# Substitutions in a nanobody directed at phosphomannose isomerase

An exposed stretch of β-strand and loop poses a mixed chemical problem: a binder must find partners for polar backbone groups and histidines while also covering aromatic and aliphatic side chains. Such is the site considered here, on phosphomannose isomerase from Raoultella terrigena. All structures and effects on binding are computed estimates, and none has been tested experimentally.

Target sequence: MPKAKAGGRSARACTSASFIETRRHWFSAPVTHHTHGGVNVLNLVEGAEAVVDSPSGAFAPFNVRYAETFIIPAAVGEYRISPSGQGIGQQLATIKAWVRG

Starting nanobody: EVQLLESGGGLVQPGGSLRLSCAASGRSLSEYWVGWFRQAPGKGREFVATIDRDGSTTYYGDSVKGRFTISRDNSKNTAYLQMNSLRAEDTAVYYCAAVEEVSEDDTEKPPPYYWGQGTQVTVSS

Computed backbone of the complex, before any changes:
């Protein structure tokens, strides 16, 4: 699992090779995410528990615990990650990975 | 920027009920998730309940599930905590808090929590 890095760079001037990009998101409040047309793979790397839901109803809400990895299919579009359970009141973090072209 | 004022605390017997209110001013509460937290003497702050901006999604701490209900009335700029089947261990200062939902582009600058001053709940025979 690559570590998140501040100010990650895209390979916009490179060949057509696909690149895995990662970003660490710290949150203590609900966070809206979007797939942006590609699969998103996320790992809860800080904090005890969060809930992932779909405001549009694309999937049933599910909980994730510390160190768990989850996948959001590209077609989902908008999804939300919120502190839940023992994670509420903590500063949480996910590492999100996706393919950027 | 949003200001919060809790009310409805007091002394109540075990098994009794109270309803706490969290009245907001300065900004519309409809822009915020609202949460209730409590702090008993000599203990850290404990999460009680939270509700999203339109009230469609609620979450509760394990110690209060089935006994407490969070709600909101955005037309009155107020959130509520209905507390039933109260126990001595529910004795605490209860705080409401409001926080904005953010986007993935904003997560490196977490939004501030806005806190009320608290209201005392004492459950005692």
């Amino acid at each position: 699992m690559p570590k998140a890095k501040a100010g990650g760079r895209s390979a916009r001037a490179c060949t057509s090779a696909s690149f895995i990009e990662t970003r660490r998101h710290w949150f203590s409040a609900p966070v809206t995410h979007h797939t942006h047309g590609g699969v998103n793979v996320l790992n809860l790397v800080e904090g005890a528990e969060a809930v992932v839901d779909s405001p549009s109803g694309a999937f049933a809400p599910f909980n994730v615990r510390y160190a768990e990895t989850f996948i959001i299919p590209a077609a989902v579009g908008e999804y939300r990650i919120s502190p839940s359970g023992q994670g509420i009141g903590q500063q949480l973090a996910t590492i999100k990975a996706w393919v950027r072209g | 920027e949003v200001q919060l004022l809790e009310s409805g605390g007091g002394l109540v017997q075990p098994g009794g009920s109270l309803r706490l209110s969290c009245a907001a001013s300065g900004r519309s509460l409809s822009e915020y998730w609202v949460g209730w937290f409590r702090q008993a003497p000599g203990k850290g702050r404990e999460f009680v309940a939270t509700i999203d901006r339109d009230g469609s999604t609620t979450y509760y701490g394990d110690s209060v599930k089935g006994r407490f209900t969070i709600s909101r009335d955005n037309s009155k700029n107020t959130a509520y905590l209905q507390m039933n089947s109260l126990r001595a261990e529910d004795t605490a200062v209860y705080y409401c808090a409001a926080v904005e939902e953010v986007s993935e582009d904003d997560t490196e600058k977490p939004p501030p929590y806005y806190w009320g001053q608290g209201t005392q709940v004492t459950v005692s025979s």

Numbering is sequential along each chain and follows no antibody scheme. Each design modifies the template, the best nanobody so far, and is compared with it. Substituted residues always belong to the binder and lie in CDR3 unless otherwise noted.

## Glu101 to His and Val102 to Glu

Glu101 grazes target Pro30, while Val102 rests against target Val31 and forms a backbone hydrogen bond with target Thr32. Compared with the template, the pair is predicted to reduce affinity sharply. No reliable pose emerges. A charge beside the nonpolar Val31 may be costly, but the two effects cannot be separated.

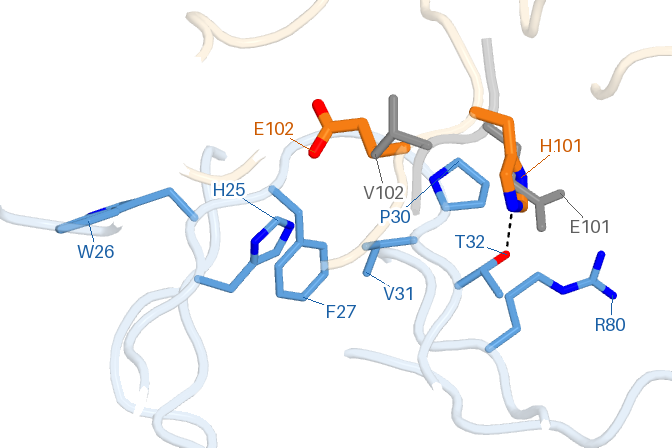
Glu101 to His and Val102 to Glu near target Pro30, Val31 and Thr32, with old side chains gray, new ones orange and target residues blue. Only one of the repeated predictions is pictured each time, with dashes for its possible hydrogen bonds; the description keeps to bonds found in a majority of the models.

## Glu104 to Lys and Tyr113 to Phe

Glu104 hydrogen-bonds to target His25, Thr32 and His36, lies against His33 and forms a salt bridge with Lys96. Tyr113 contacts target Ser28. If these substitutions were made, binding would probably be severely compromised. The model cannot place this design with confidence, plausibly because lysine turns an attraction to Lys96 into a repulsion, although the lost tyrosine hydroxyl may contribute.

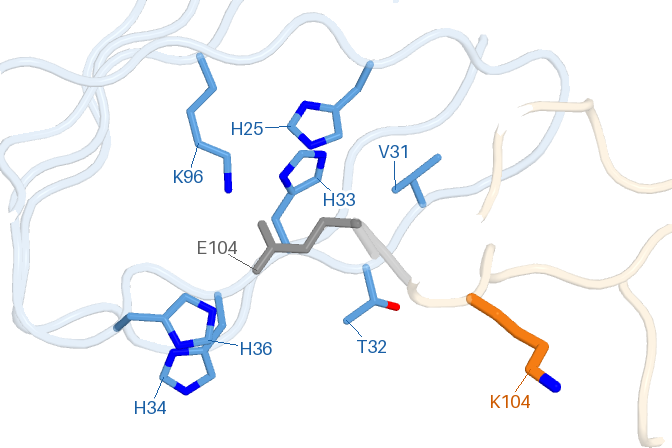
Glu104 to Lys, laid onto the template's pose, with target His25, His33, His36 and Lys96.

## Val102 to Thr and Glu108 to Asn

Val102 lies against target Val31, and Glu108 only skims target Arg23, Arg24 and Trp26. The combination is predicted to be favorable for binding and becomes the template. Thr102 gives up the Val31 packing but makes backbone hydrogen bonds with both target Pro30 and Thr32, while Asn108 merely brushes Trp26. Threonine keeps valine's strand-favoring branched shape and may allow closer backbone pairing, though neither substitution is tested alone.

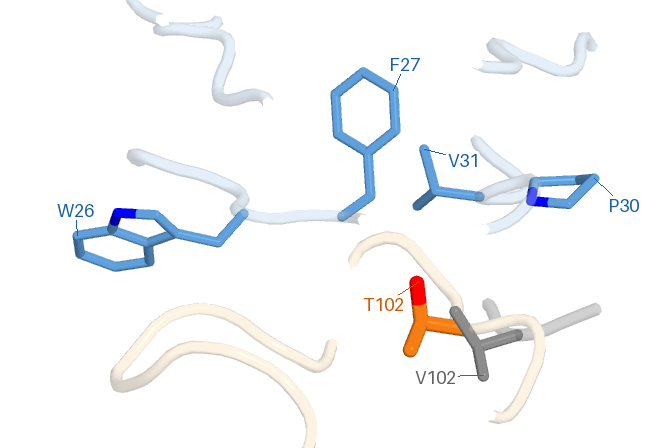
Val102 to Thr beside target Phe27, Pro30 and Val31.

## Trp33 to Leu and Val99 to Thr

Trp33, in CDR1, covers target Ala29 and Pro30, and Val99 lightly contacts target Ser28 and Ala29. The predicted bottom line is much poorer binding, with no dependable pose. Aromatic rings stack well on proline, so losing the indole is a reasonable explanation, as is the added polarity at position 99.

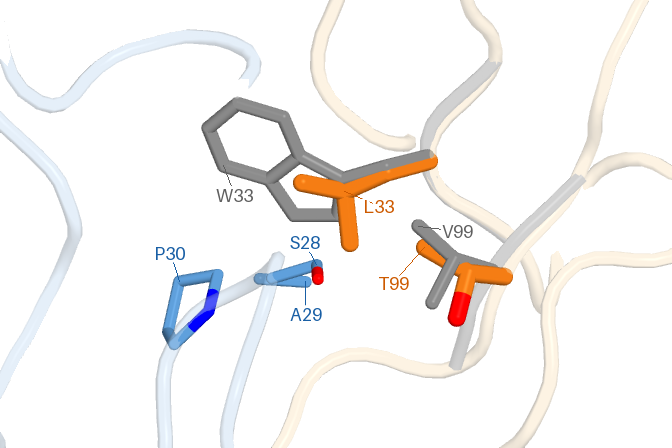
Trp33 to Leu and Val99 to Thr, laid onto the template's pose, near target Ser28, Ala29 and Pro30.

## Glu101 to Ile and Thr102 to Tyr

Glu101 now packs against target Pro30, and Thr102 supplies the two backbone bonds. Relative to the template, this design is expected to lose much of its affinity. Its placement is unresolved. Tyrosine may be too bulky where the backbones meet, and isoleucine removes a charge immediately alongside.

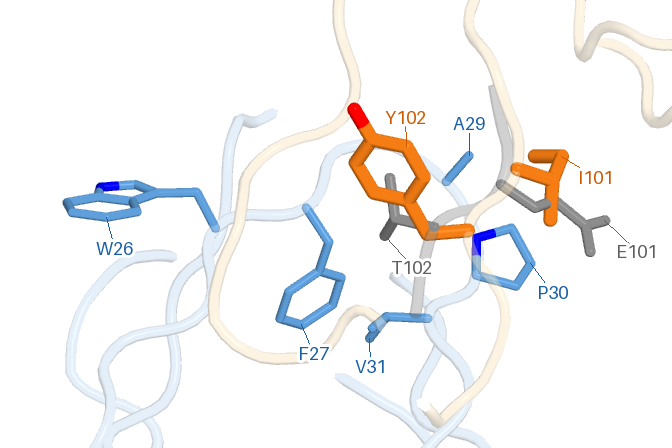
Glu101 to Ile and Thr102 to Tyr, laid onto the template's pose, near target Pro30 and Val31.

## Ser56 to Thr and Thr102 to Ala

Ser56, in CDR2, has no persistent target contact, whereas Thr102 pairs with target Pro30 and Thr32. With both replaced, binding would probably be weakened. Thr56 remains out of contact, and Ala102 touches target Val31 but loses both backbone bonds. Smallness alone therefore seems insufficient at 102, where a branched side chain may help keep the backbone extended.

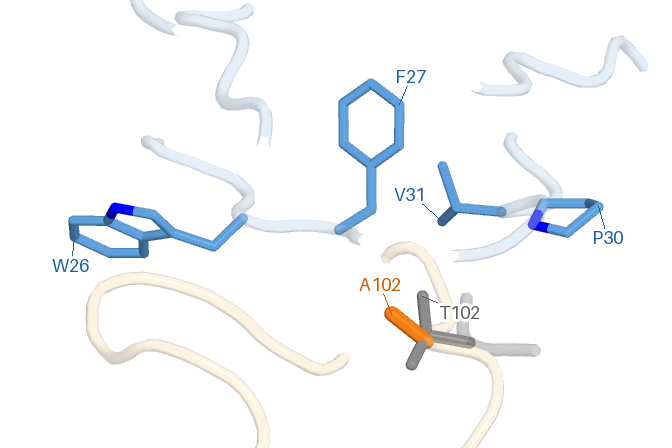
Thr102 to Ala beside target Pro30 and Val31.

## Glu101 to Gln and Tyr113 to Lys

Glu101 lies on target Pro30, and in this template Tyr113 both contacts and hydrogen-bonds to target Ser28. The pair is computed to be strongly unfavorable for binding and yields no credible pose. Glutamine keeps glutamate's shape without its charge, while lysine exchanges a ring for a flexible cation; either change could be responsible.

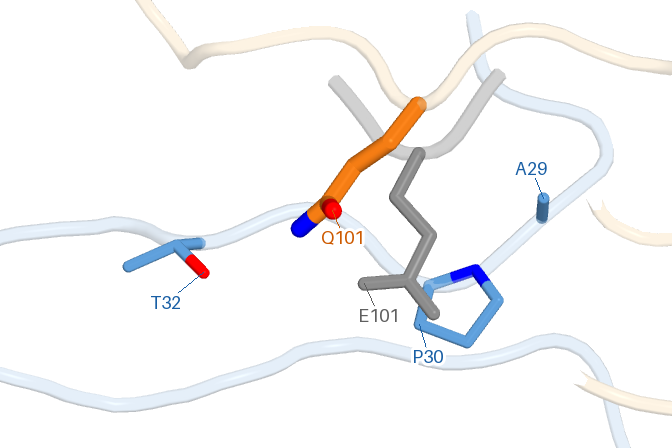
Glu101 to Gln near target Ala29, Pro30 and Thr32.

## Glu104 to Ser and Tyr113 to Trp

Glu104 engages target His25, Thr32, His33, His36 and Lys96, and now His34 as well, while Tyr113 meets target Ser28. The net prediction is far poorer binding, without a settled pose. Serine lacks the reach and charge for the salt bridge, and tryptophan may fit badly where tyrosine sat.

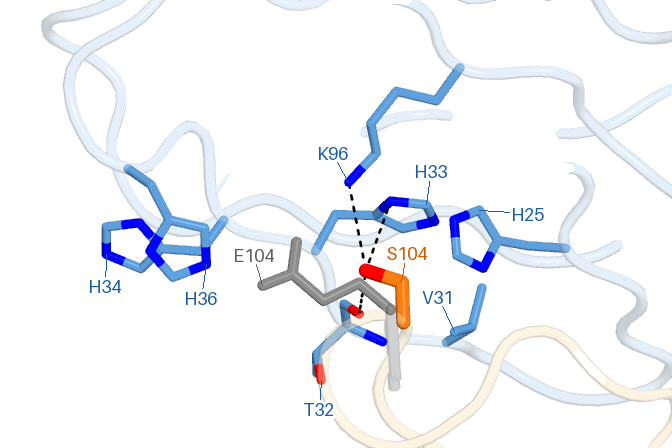
Glu104 to Ser among target His33, His34, His36 and Lys96.

## Tyr59 to Phe and Ser103 to Arg

Tyr59, in CDR2, rests on target Ile88, and Ser103 grazes target His25, Val31 and Thr32. These substitutions are predicted to reduce affinity. The nanobody shifts, bringing Phe59 onto target Val51, Asp53 and Pro61 and Arg103 just within reach of target Glu78. Binder Trp33 and Asp52 gain contact with target Arg80, and framework Phe37 with Ile88, but contacts with target Ala29, His34 and Gly89 are lost. The new arrangement appears not to repay those losses, and which substitution drives it is unclear.

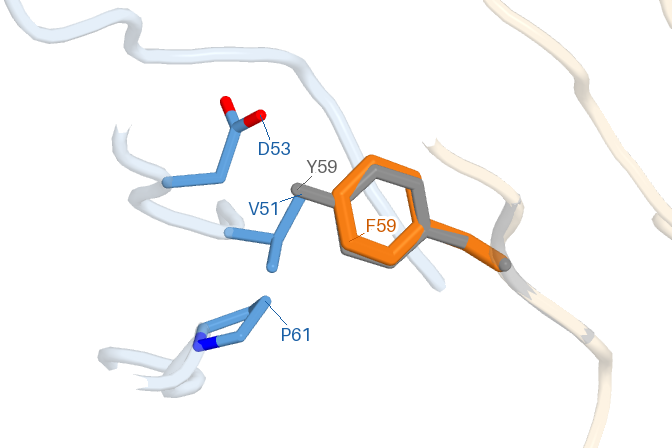
Tyr59 to Phe, with the template laid onto the new pose, near target Val51, Asp53 and Pro61.

## Glu101 to Tyr and Ser103 to Asp

Glu101 contacts target Pro30, while Ser103 sits loosely by target His25, Val31 and Thr32. Were both changed, binding would probably be badly impaired. No trustworthy pose is found. The substitutions flank Thr102 and might disturb its backbone pairing, but there are no contacts to confirm this.

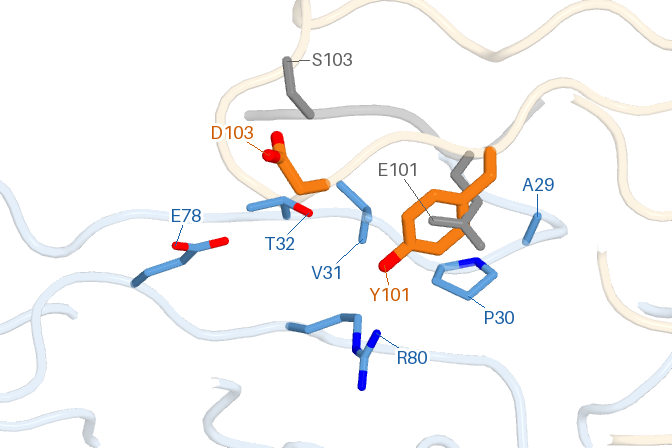
Glu101 to Tyr and Ser103 to Asp, laid onto the template's pose, near target Pro30, Val31 and Thr32.

## Trp33 to Tyr and Glu104 to Asp

Trp33 in CDR1 covers target Ala29 and Pro30, and Glu104 spans the target's histidines and Lys96. Although chemically conservative, the pair is predicted to be highly unfavorable for binding. Tyr33 keeps both contacts. Asp104 retains the salt bridge and the bonds to target His25, Thr32 and His34, but no longer reaches His36. Together with the lysine and serine designs, this suggests that position 104 needs length as well as charge, though the smaller ring at 33 may share the cost.

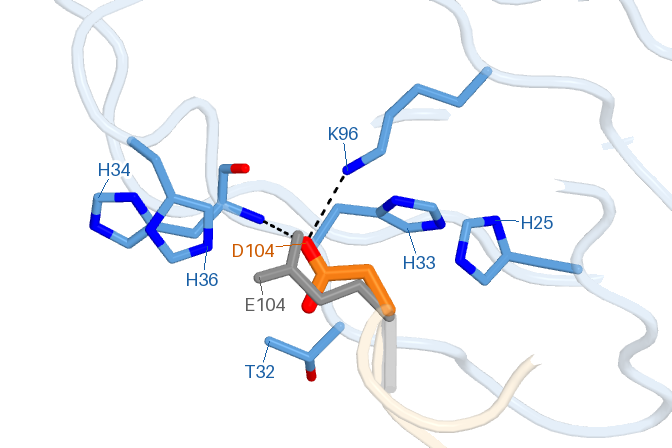
Glu104 to Asp with target His25, His34, His36 and Lys96.

## Val99 to Ile and Glu101 to His

Val99 brushes target Ser28 and Ala29, and Glu101 leans on target Pro30. On balance, much poorer binding is expected. Ile99 grazes only Ser28, and His101 has no stable contact. Binder Pro111 gains a hydrogen bond to target Gln91, but Thr102 loses both backbone bonds, suggesting that its pairing depends on neighboring side chains.

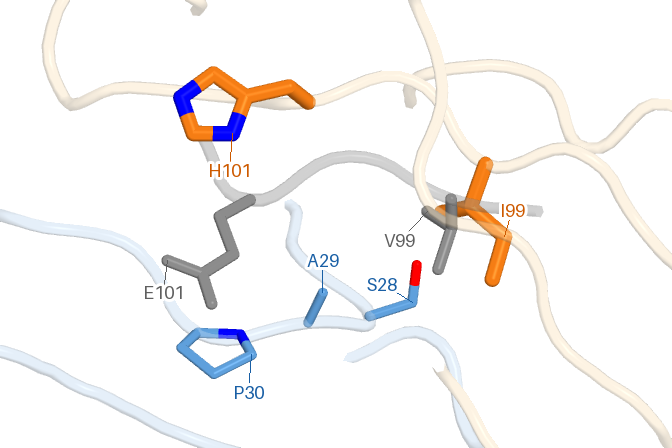
Val99 to Ile and Glu101 to His near target Ser28, Ala29 and Pro30.

## Thr102 to Phe and Pro111 to Gly

Thr102 pairs with target Pro30 and Thr32, and Pro111 lies against target Trp26. Compared with the template, this design is predicted to reduce affinity greatly, and its pose is uncertain. Phenylalanine, like tyrosine, may crowd the paired backbones, while glycine removes a ring contact and probably loosens the loop.

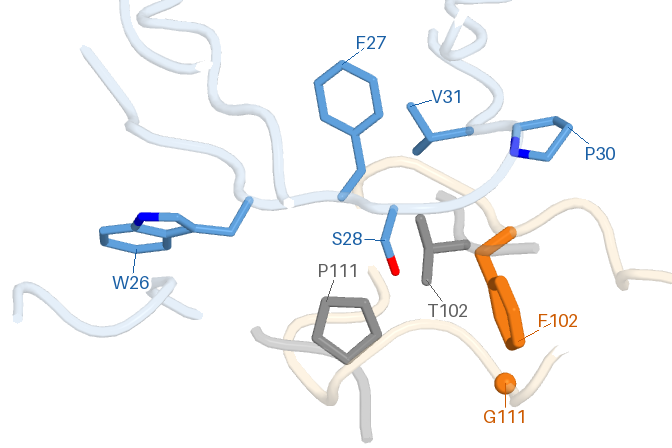
Thr102 to Phe and Pro111 to Gly near target Trp26, Pro30 and Val31.

## Lys109 to Asp and Tyr113 to Ile

Lys109 makes only glancing contact with target Trp26, while Tyr113 rests on and bonds to target Ser28. If these residues were exchanged, binding would probably suffer heavily. No convincing complex results. Isoleucine cannot reproduce tyrosine's flat ring or hydroxyl, and the charge reversal at 109 could also reshape the loop.

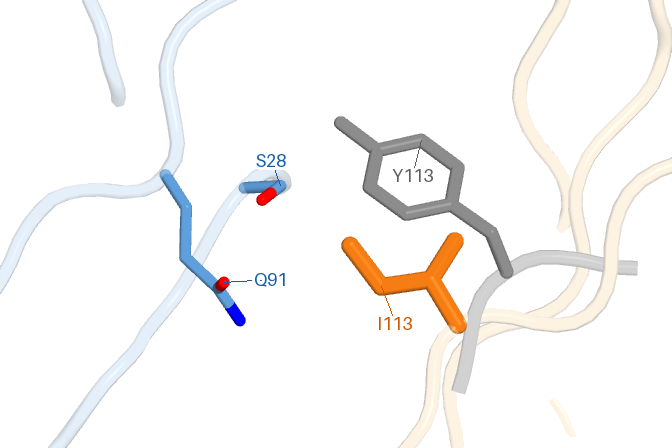
Tyr113 to Ile near target Ser28 and Gln91.

## Tyr59 to Asn and Glu101 to Tyr

Tyr59 in CDR2 touches target Ile88, and Glu101 touches target Pro30. The combination is modeled as unfavorable for binding. Asn59 still meets Ile88, and Tyr101 forms a hydrogen bond to target Thr32, but both backbone bonds of Thr102 disappear. As with histidine at 101, the replacement seems to disturb the adjacent pairing, and one new bond apparently does not compensate.

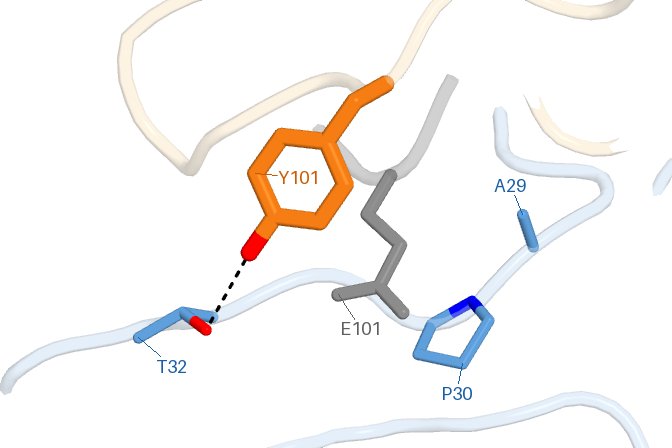
Glu101 to Tyr near target Ala29, Pro30 and Thr32.

## Ser103 to Thr and Thr107 to Ala

Ser103 skims target His25, Val31 and Thr32, and Thr107 packs against target Arg23 and His25. The predicted result is improved binding, and this design becomes the template. Thr103 remains in light contact with Val31 and Thr32. Ala107 leaves Arg23, keeps His25 and gains a backbone hydrogen bond with target Trp26, while Tyr113 loses its bond to Ser28. The smaller alanine may let the backbones approach, and threonine may steady the extended segment, but their contributions are not isolated.

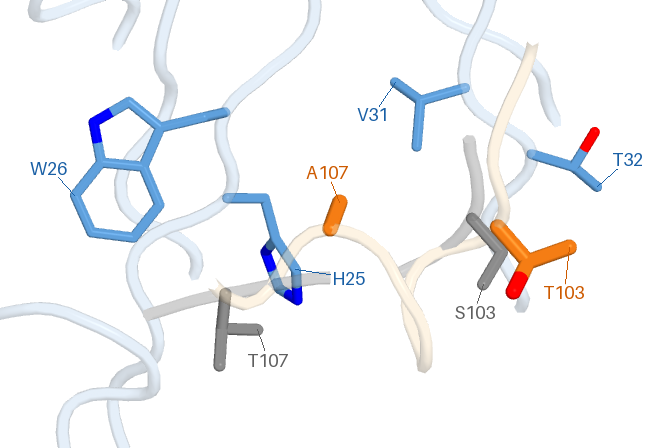
Ser103 to Thr and Thr107 to Ala, with the previous template laid onto the new pose, near target His25, Trp26, Val31 and Thr32.

## The resulting nanobody and what the site requires

The best design overall carries Val102 to Thr, Ser103 to Thr, Thr107 to Ala and Glu108 to Asn. It is predicted to bind far better than the starting nanobody, with moderate confidence in the modeled interface.

Final sequence: EVQLLESGGGLVQPGGSLRLSCAASGRSLSEYWVGWFRQAPGKGREFVATIDRDGSTTYYGDSVKGRFTISRDNSKNTAYLQMNSLRAEDTAVYYCAAVEETTEDDANKPPPYYWGQGTQVTVSS

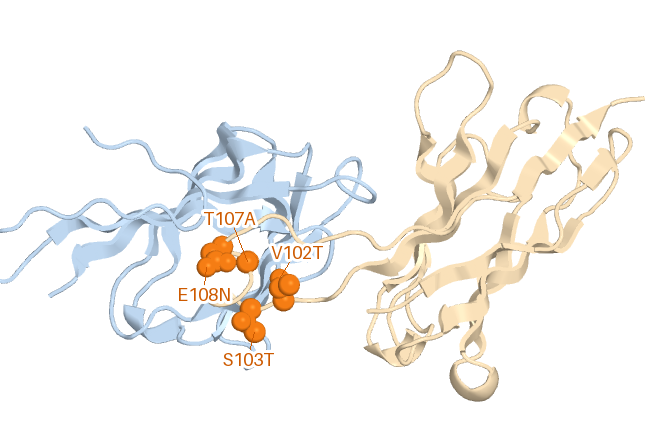
The whole final complex, with the target pale blue, the binder pale orange and side chains that differ from the start shown as orange spheres.

The predictions favor a CDR3 that pairs its backbone with the target's. This calls for a compact, branched threonine at 102, opposite target Pro30 and Thr32, and appears to suit a small alanine at 107, opposite target Trp26, accompanied by Thr103. Position 104 favors glutamate, long enough to reach both target His36 and Lys96.

Around this core, the favored binder keeps Trp33 and Glu101 on target Pro30, Pro110 and Pro111 on target Trp26, and Val99 and Tyr113 on target Ser28. Tyr59 and framework Phe37 and Phe47 cover the target's Ile88 and Gly89.

Because substitutions come in pairs, individual preferences remain inferences. With that reservation, the predictions argue against aromatic, acidic or very small residues at 102, a shorter or positive side chain at 104, charge at 103, and replacement of Trp33, Tyr59, Glu101 or Tyr113. They especially discourage gaining a peripheral contact at the expense of backbone pairing.